# Designing a minibinder for an IclR-ED domain-containing protein

The target is an IclR-ED domain-containing protein from Actinomycetes.

Target sequence: MLLTAAEPLLAALRDATGESAQLYLRRADERICVAAAERASGLRDTVPVGSVLPMTAGSAAQILLAWEPPEAVMPLLPRCKFTGRTLAEVRRRGWAQSVAEREAGVASVSAPIRDRTGRVIASISVSGPLERLGRRPGDRHAMAVVRAGQRLSGL

Starting binder: GLFDYLDNAIDKYFGDDDDSEGSDEDIIEDALDFLLGLFDVYYDKKLKSLGIDKKKLRKKVKKILKKKIKAKLQ

Co-folded model of the target and the binder:
Amino acid sequence: MLLTAAEPLLAALRDATGESAQLYLRRADERICVAAAERASGLRDTVPVGSVLPMTAGSAAQILLAWEPPEAVMPLLPRCKFTGRTLAEVRRRGWAQSVAEREAGVASVSAPIRDRTGRVIASISVSGPLERLGRRPGDRHAMAVVRAGQRLSGL
Amino acid sequence: GLFDYLDNAIDKYFGDDDDSEGSDEDIIEDALDFLLGLFDVYYDKKLKSLGIDKKKLRKKVKKILKKKIKAKLQ
């Protein structure tokens, strides 16, 4: 089961990156944080388990939308902090990043978790202060996040 | 009509500024796939019942969209 496997991998991802790590599922036009491993101390992003966040902002939202059919994505795009061009890049490279989309001063990196058919069913993410992650947080963390997502895929 | 819908979709696909970095050829290919996906649904909902030849129209639409996408990038 994804949640049982996710707990140790989120902790390992947090420890490897130094940033809070989260697992998101999509529910309609929202995404839900269903598991998290928060950075232990200092300045950090906090996303409590159970948090409901919009599909219109953030790297996890980009992941959860990038492989959806165009007719499902198009109605949301006018409200998104990202564009179709953003999602094209996510599809091409296999990971997403964001700077201050969901919250000022927060940056994040996300990657897909896929089922056995290749369908994206969840997003694994790290997030933290922009001052630490920079304006291109994927340069720092994309590989770790992608690998964590791959280890949680196909279960 | 069809091209009002697709023109609006082009505008929303590209949006305002964003930081994404892709080659023009990669973006052109992705945008065409996205927009032709929208055309396919539009056709099924609005045009199929009118007996319009989908294959011929899709070829014309693809050519027009490619020109519009290239103009957006230039």

All structures and binding effects here are computational predictions, not experimental measurements.

## The two helices and their connecting loop

Problem: What happens when Y13S puts a small, polar serine in the binder's helix 1?

Solution: The mutation is predicted to impair binding severely. Tyr13 packs against the target's Gly84 and Arg85 and forms backbone hydrogen bonds with both, whereas the serine variant finds no reliable pose. Glycine leaves room for a ring to lie close against a helix, and serine is probably too small to fill it. The starting design remains the incumbent, the best so far.

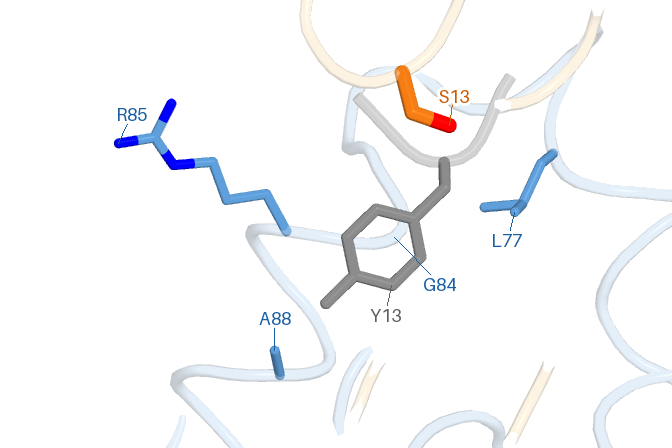
Y13S laid onto the earlier pose near the target's Gly84 and Arg85, with the old side chain gray, the new one orange and target residues blue. These views use one predicted model apiece and draw its polar contacts as dashes; the discussion ignores those that don't recur across predictions.

Problem: Does moving a side-chain branch with I27L, in helix 2, matter?

Solution: Predicted binding is about the same. Ile27 only grazes the target's Arg85 and Ala88. Leucine rests against Arg85, but that is not enough to displace the incumbent.

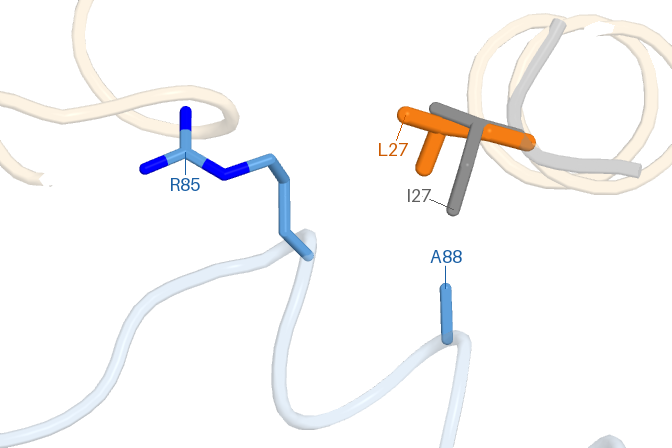
I27L with the target's Arg85 and Ala88.

Problem: What comes of lengthening an acidic loop residue with D18E?

Solution: There is little predicted effect, so Asp18 stays. It hydrogen-bonds to the target's Thr83 and Thr86, while glutamate makes no lasting contact. Those bonds appear dispensable, perhaps because water can satisfy the same groups.

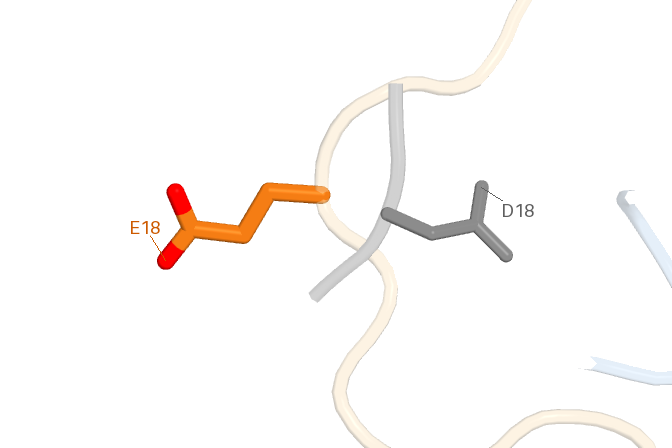
D18E, with the old binder laid onto the new pose and no target residue close enough to draw.

Problem: How does the binder respond to F14H, which exchanges one ring for another in helix 1?

Solution: Histidine is predicted to impair binding greatly and is discarded. Both rings pack against the target's Arg85. Elsewhere, the binder's Ile27 settles against Arg85, and its Asp30 switches its salt bridge from the target's Arg91 to Arg92. These contacts do not readily explain the loss, though a polar ring may suit this position poorly.

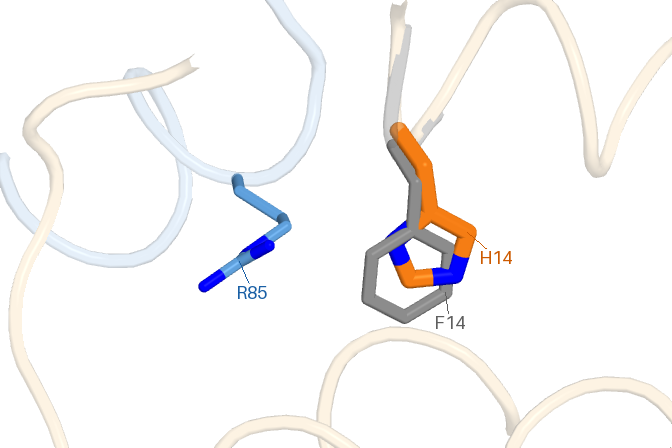
F14H with the target's Arg85.

## Helix 1

Problem: What does K12V do by replacing a long, charged side chain with a short, nonpolar one?

Solution: It is predicted to improve binding, and this variant becomes the incumbent. Lys12 lies against the target's Met74 and Pro78; valine keeps both and adds Leu77. All three are hydrophobic, so a branched hydrocarbon plausibly fits them better than a flexible, charged chain. The binder's Ile27 also gains contact with the target's Arg85, while Tyr13 loses its backbone hydrogen bond to that arginine.

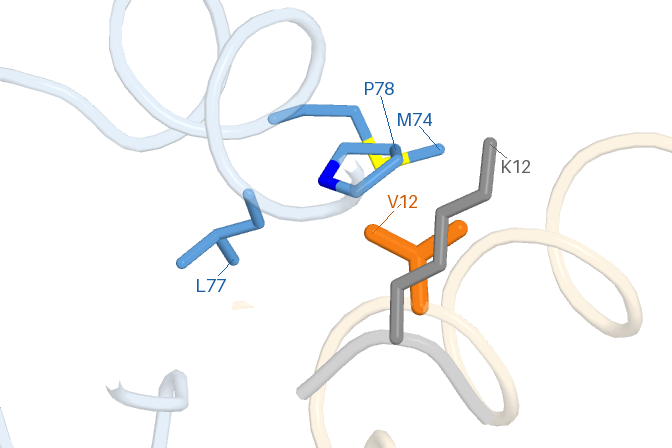
K12V with the target's Met74, Leu77 and Pro78.

Problem: How does Y13K fare, offering a longer side chain than serine?

Solution: Lysine is predicted to impair binding drastically, so Tyr13 stays. The tyrosine packs against the target's Gly84 and Arg85 and retains a backbone hydrogen bond to Gly84, but the variant cannot be placed with confidence. Length evidently does not replace a broad ring, and a positive charge near Arg85 may add to the cost.

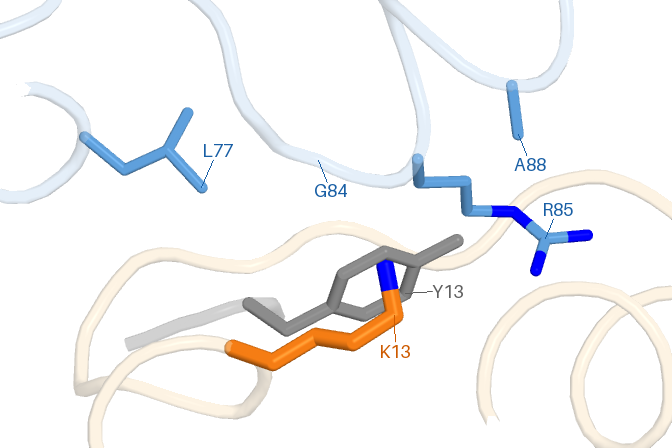
Y13K with the target's Leu77, Gly84, Arg85 and Ala88.

Problem: What follows when F14L trades the aromatic ring for an aliphatic side chain?

Solution: Predicted binding holds level, and Phe14 is retained. Leucine preserves the packing against the target's Arg85 and adds a backbone hydrogen bond to it, while the binder's Ser20 also comes to rest there. Taken with the histidine result, this suggests that hydrophobicity matters more than aromaticity at position 14.

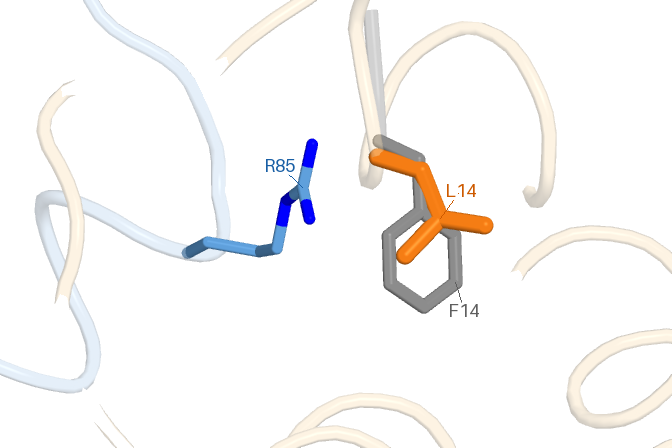
F14L with the target's Arg85.

## The loop and the start of helix 2

Problem: What is the effect of neutralizing a loop charge with E21Q?

Solution: The prediction hardly moves, leaving the incumbent in place. Glu21 forms a backbone hydrogen bond to the target's Glu89 and a salt bridge with Arg136. Glutamine keeps only the hydrogen bond, so the salt bridge seems to contribute little overall.

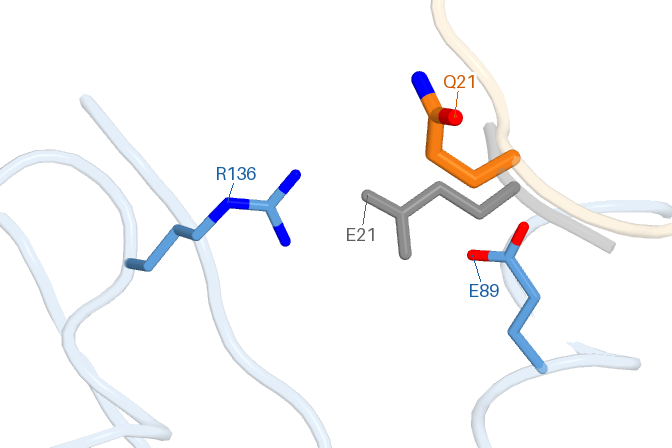
E21Q with the target's Glu89 and Arg136.

Problem: Does shortening the side chain with I27V make a difference?

Solution: No appreciable change in binding is predicted, and Ile27 stays. Valine leans on the target's Arg85 as isoleucine does, and the binder's Ser20 gains packing there. Isoleucine's extra carbon appears unnecessary.

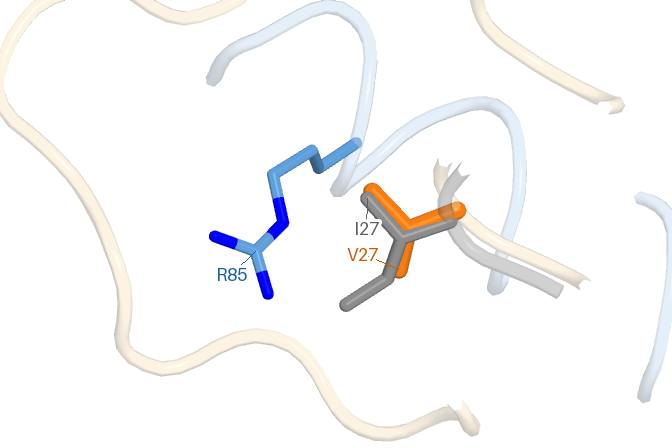
I27V with the target's Arg85.

Problem: What happens when S20R brings a large, positive residue into the loop?

Solution: The mutation is predicted to be roughly neutral and is not kept. Ser20 hydrogen-bonds to the target's Arg85, which the new arginine merely brushes. The binder's Glu21 picks up a backbone hydrogen bond to Arg85, possibly compensating.

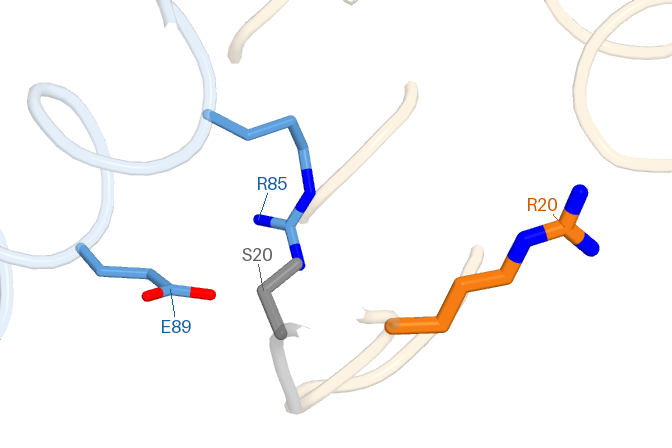
S20R with the target's Arg85 and Glu89.

Problem: How does I27D, an acid in place of a hydrocarbon, affect the design?

Solution: Binding is predicted to stay much the same, so the incumbent stands. Packing against the target's Arg85 gives way to a salt bridge, and the binder's Ser20 gains packing on that residue. Arginine offers both a hydrocarbon stem and a charged tip, which may explain why either chemistry serves here.

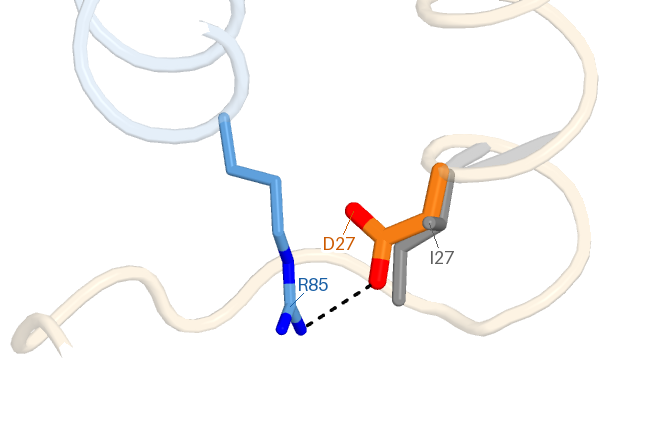
I27D with the target's Arg85.

Problem: What does a bulky aromatic residue do in the loop, as in E21Y?

Solution: It leaves predicted binding essentially unchanged and is set aside. Glutamate's backbone hydrogen bond to the target's Glu89 and salt bridge with Arg136 both disappear, and tyrosine only skims Arg85 and Glu89. Position 21 seems to bear little of the load.

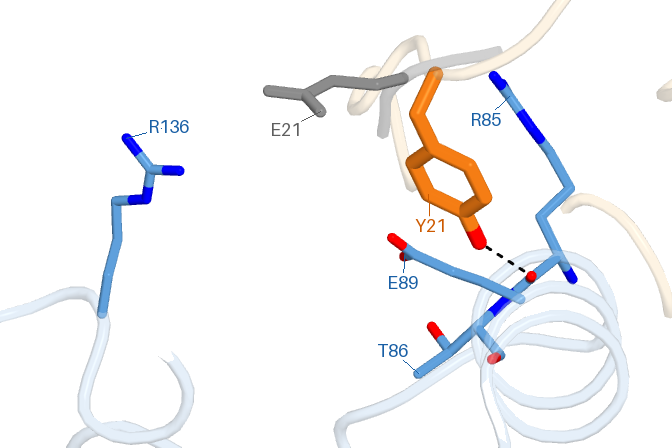
E21Y with the target's Arg85, Thr86, Glu89 and Arg136.

## Across the binding face

Problem: What results from trimming a helix 1 side chain with V12A?

Solution: Alanine is predicted to impair binding, so valine stays. Val12 touches the target's Met74, Leu77 and Pro78, while alanine reaches only Pro78. Alanine is uncharged too, so valine's advantage probably lies in covering the patch and not just in removing lysine's charge.

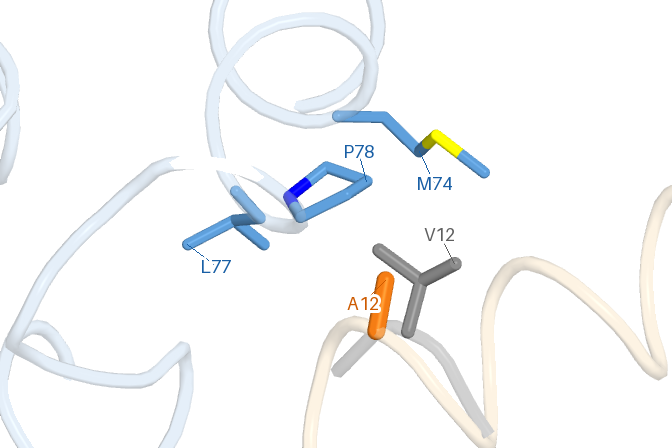
V12A with the target's Met74, Leu77 and Pro78.

Problem: How does I27L behave now that the incumbent carries Val12?

Solution: Once again, predicted binding barely shifts, and Ile27 remains. Both side chains lie against the target's Arg85. The binder's Ser20 gains packing on that arginine as Tyr13 loses it, an exchange with no evident net benefit.

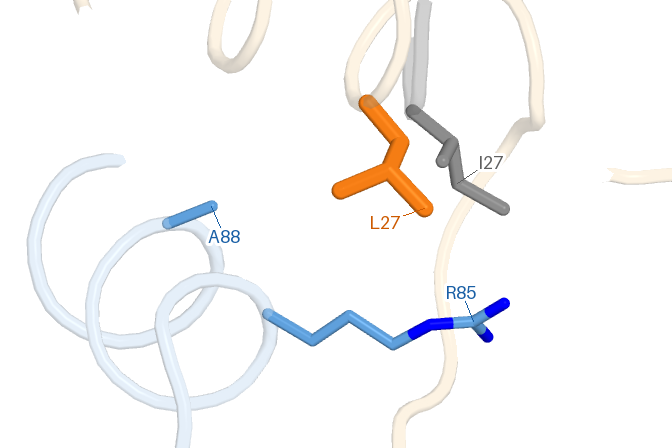
I27L with the target's Arg85 and Ala88.

Problem: What happens when G22L gives a loop glycine a hydrophobic side chain?

Solution: This mutation is predicted to improve binding and joins Val12 in a new incumbent. Gly22 has no persistent contact, whereas leucine nestles against the target's Ala88, Glu89 and Arg92. Although two of these are charged, their carbon stems can form a nonpolar surface with alanine, which leucine likely covers. Replacing glycine may also restrain the loop.

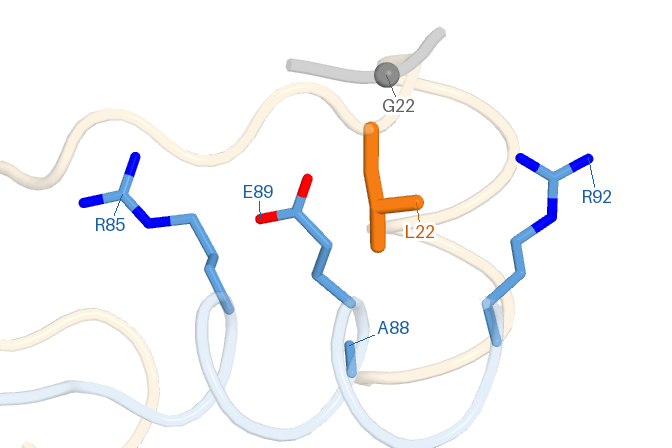
G22L with the target's Arg85, Ala88, Glu89 and Arg92.

Problem: What does Y13P do by placing proline's compact ring in helix 1?

Solution: A large impairment of binding is predicted, and the incumbent is kept. Tyr13 hydrogen-bonds through its backbone to the target's Gly84 and packs against Gly84 and Arg85; with proline, no convincing pose emerges. Proline can distort a helix, but since serine and lysine also fare badly, losing the aromatic side chain is the likeliest shared cause.

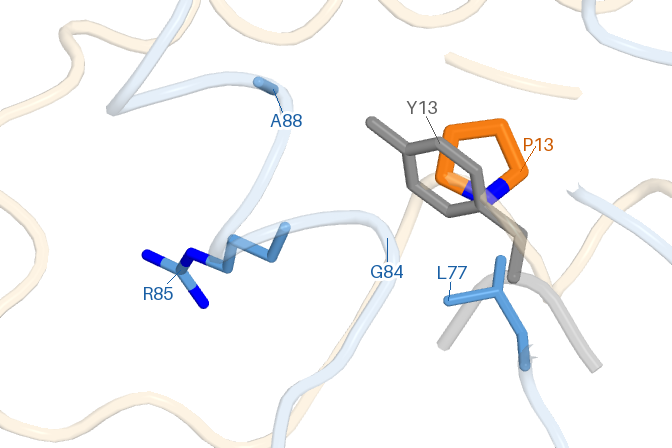
Y13P with the target's Leu77, Gly84, Arg85 and Ala88.

Problem: Does extending another loop acid, with D16E, change anything?

Solution: The predicted effect is negligible, and Asp16 stays. It makes glancing contact with the target's Thr83 and Arg85, and glutamate grazes only Arg85. The position appears peripheral.

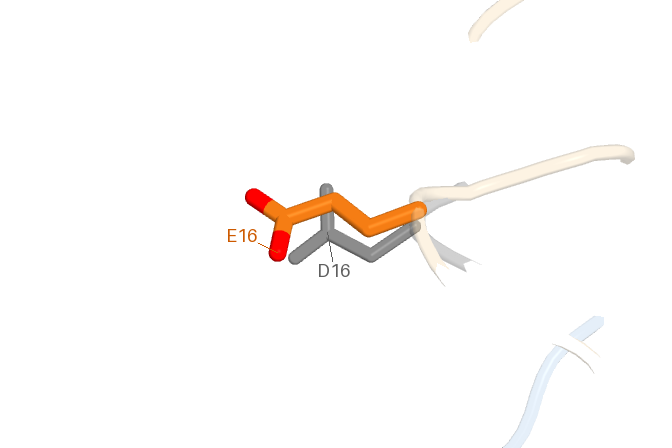
D16E, with no target residue close enough to draw.

## The complete interface

The best design carries K12V and G22L. It has a confidently modelled interface and is predicted to bind far better than the starting design.

Final binder: GLFDYLDNAIDVYFGDDDDSELSDEDIIEDALDFLLGLFDVYYDKKLKSLGIDKKKLRKKVKKILKKKIKAKLQ

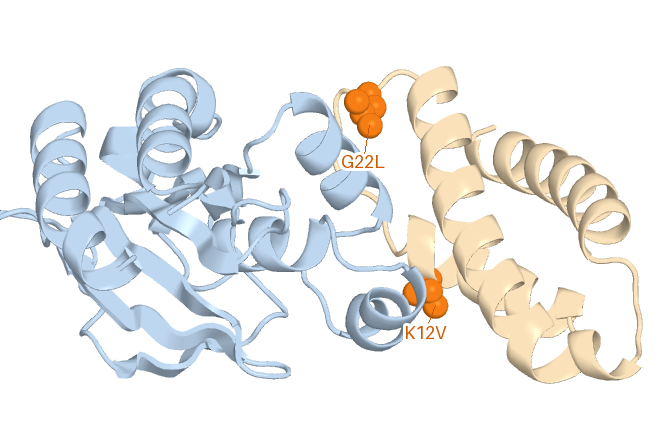
The final complex, with the target pale blue, the binder pale orange and side chains that differ from the start as orange spheres.

What does this target want? The predictions favor nonpolar coverage of its helices. Binder position 12 calls for a hydrophobic side chain large enough, like valine, to span the target's Met74, Leu77 and Pro78. Position 13 favors tyrosine against Gly84 and Arg85, although no other aromatic is tested. Position 14 accepts phenylalanine or leucine beside Arg85, and position 22 favors leucine over glycine against Ala88, Glu89 and Arg92.

The binder's Ala9, Phe34, Leu38 and Val41 together cover the target's Pro70, Glu71, Val73 and Met74, while its Asp26 and Asp30 form salt bridges with Arg92 and Arg91, respectively. None of these binder residues is mutated, so their importance is inferred from the model alone.

Binder positions 16, 18, 20, 21 and 27 tolerate the substitutions tried, and adding or removing a salt bridge there makes little predicted difference. The predictions argue against lysine or alanine at position 12 and, most strongly, against serine, lysine or proline at 13 and histidine at 14.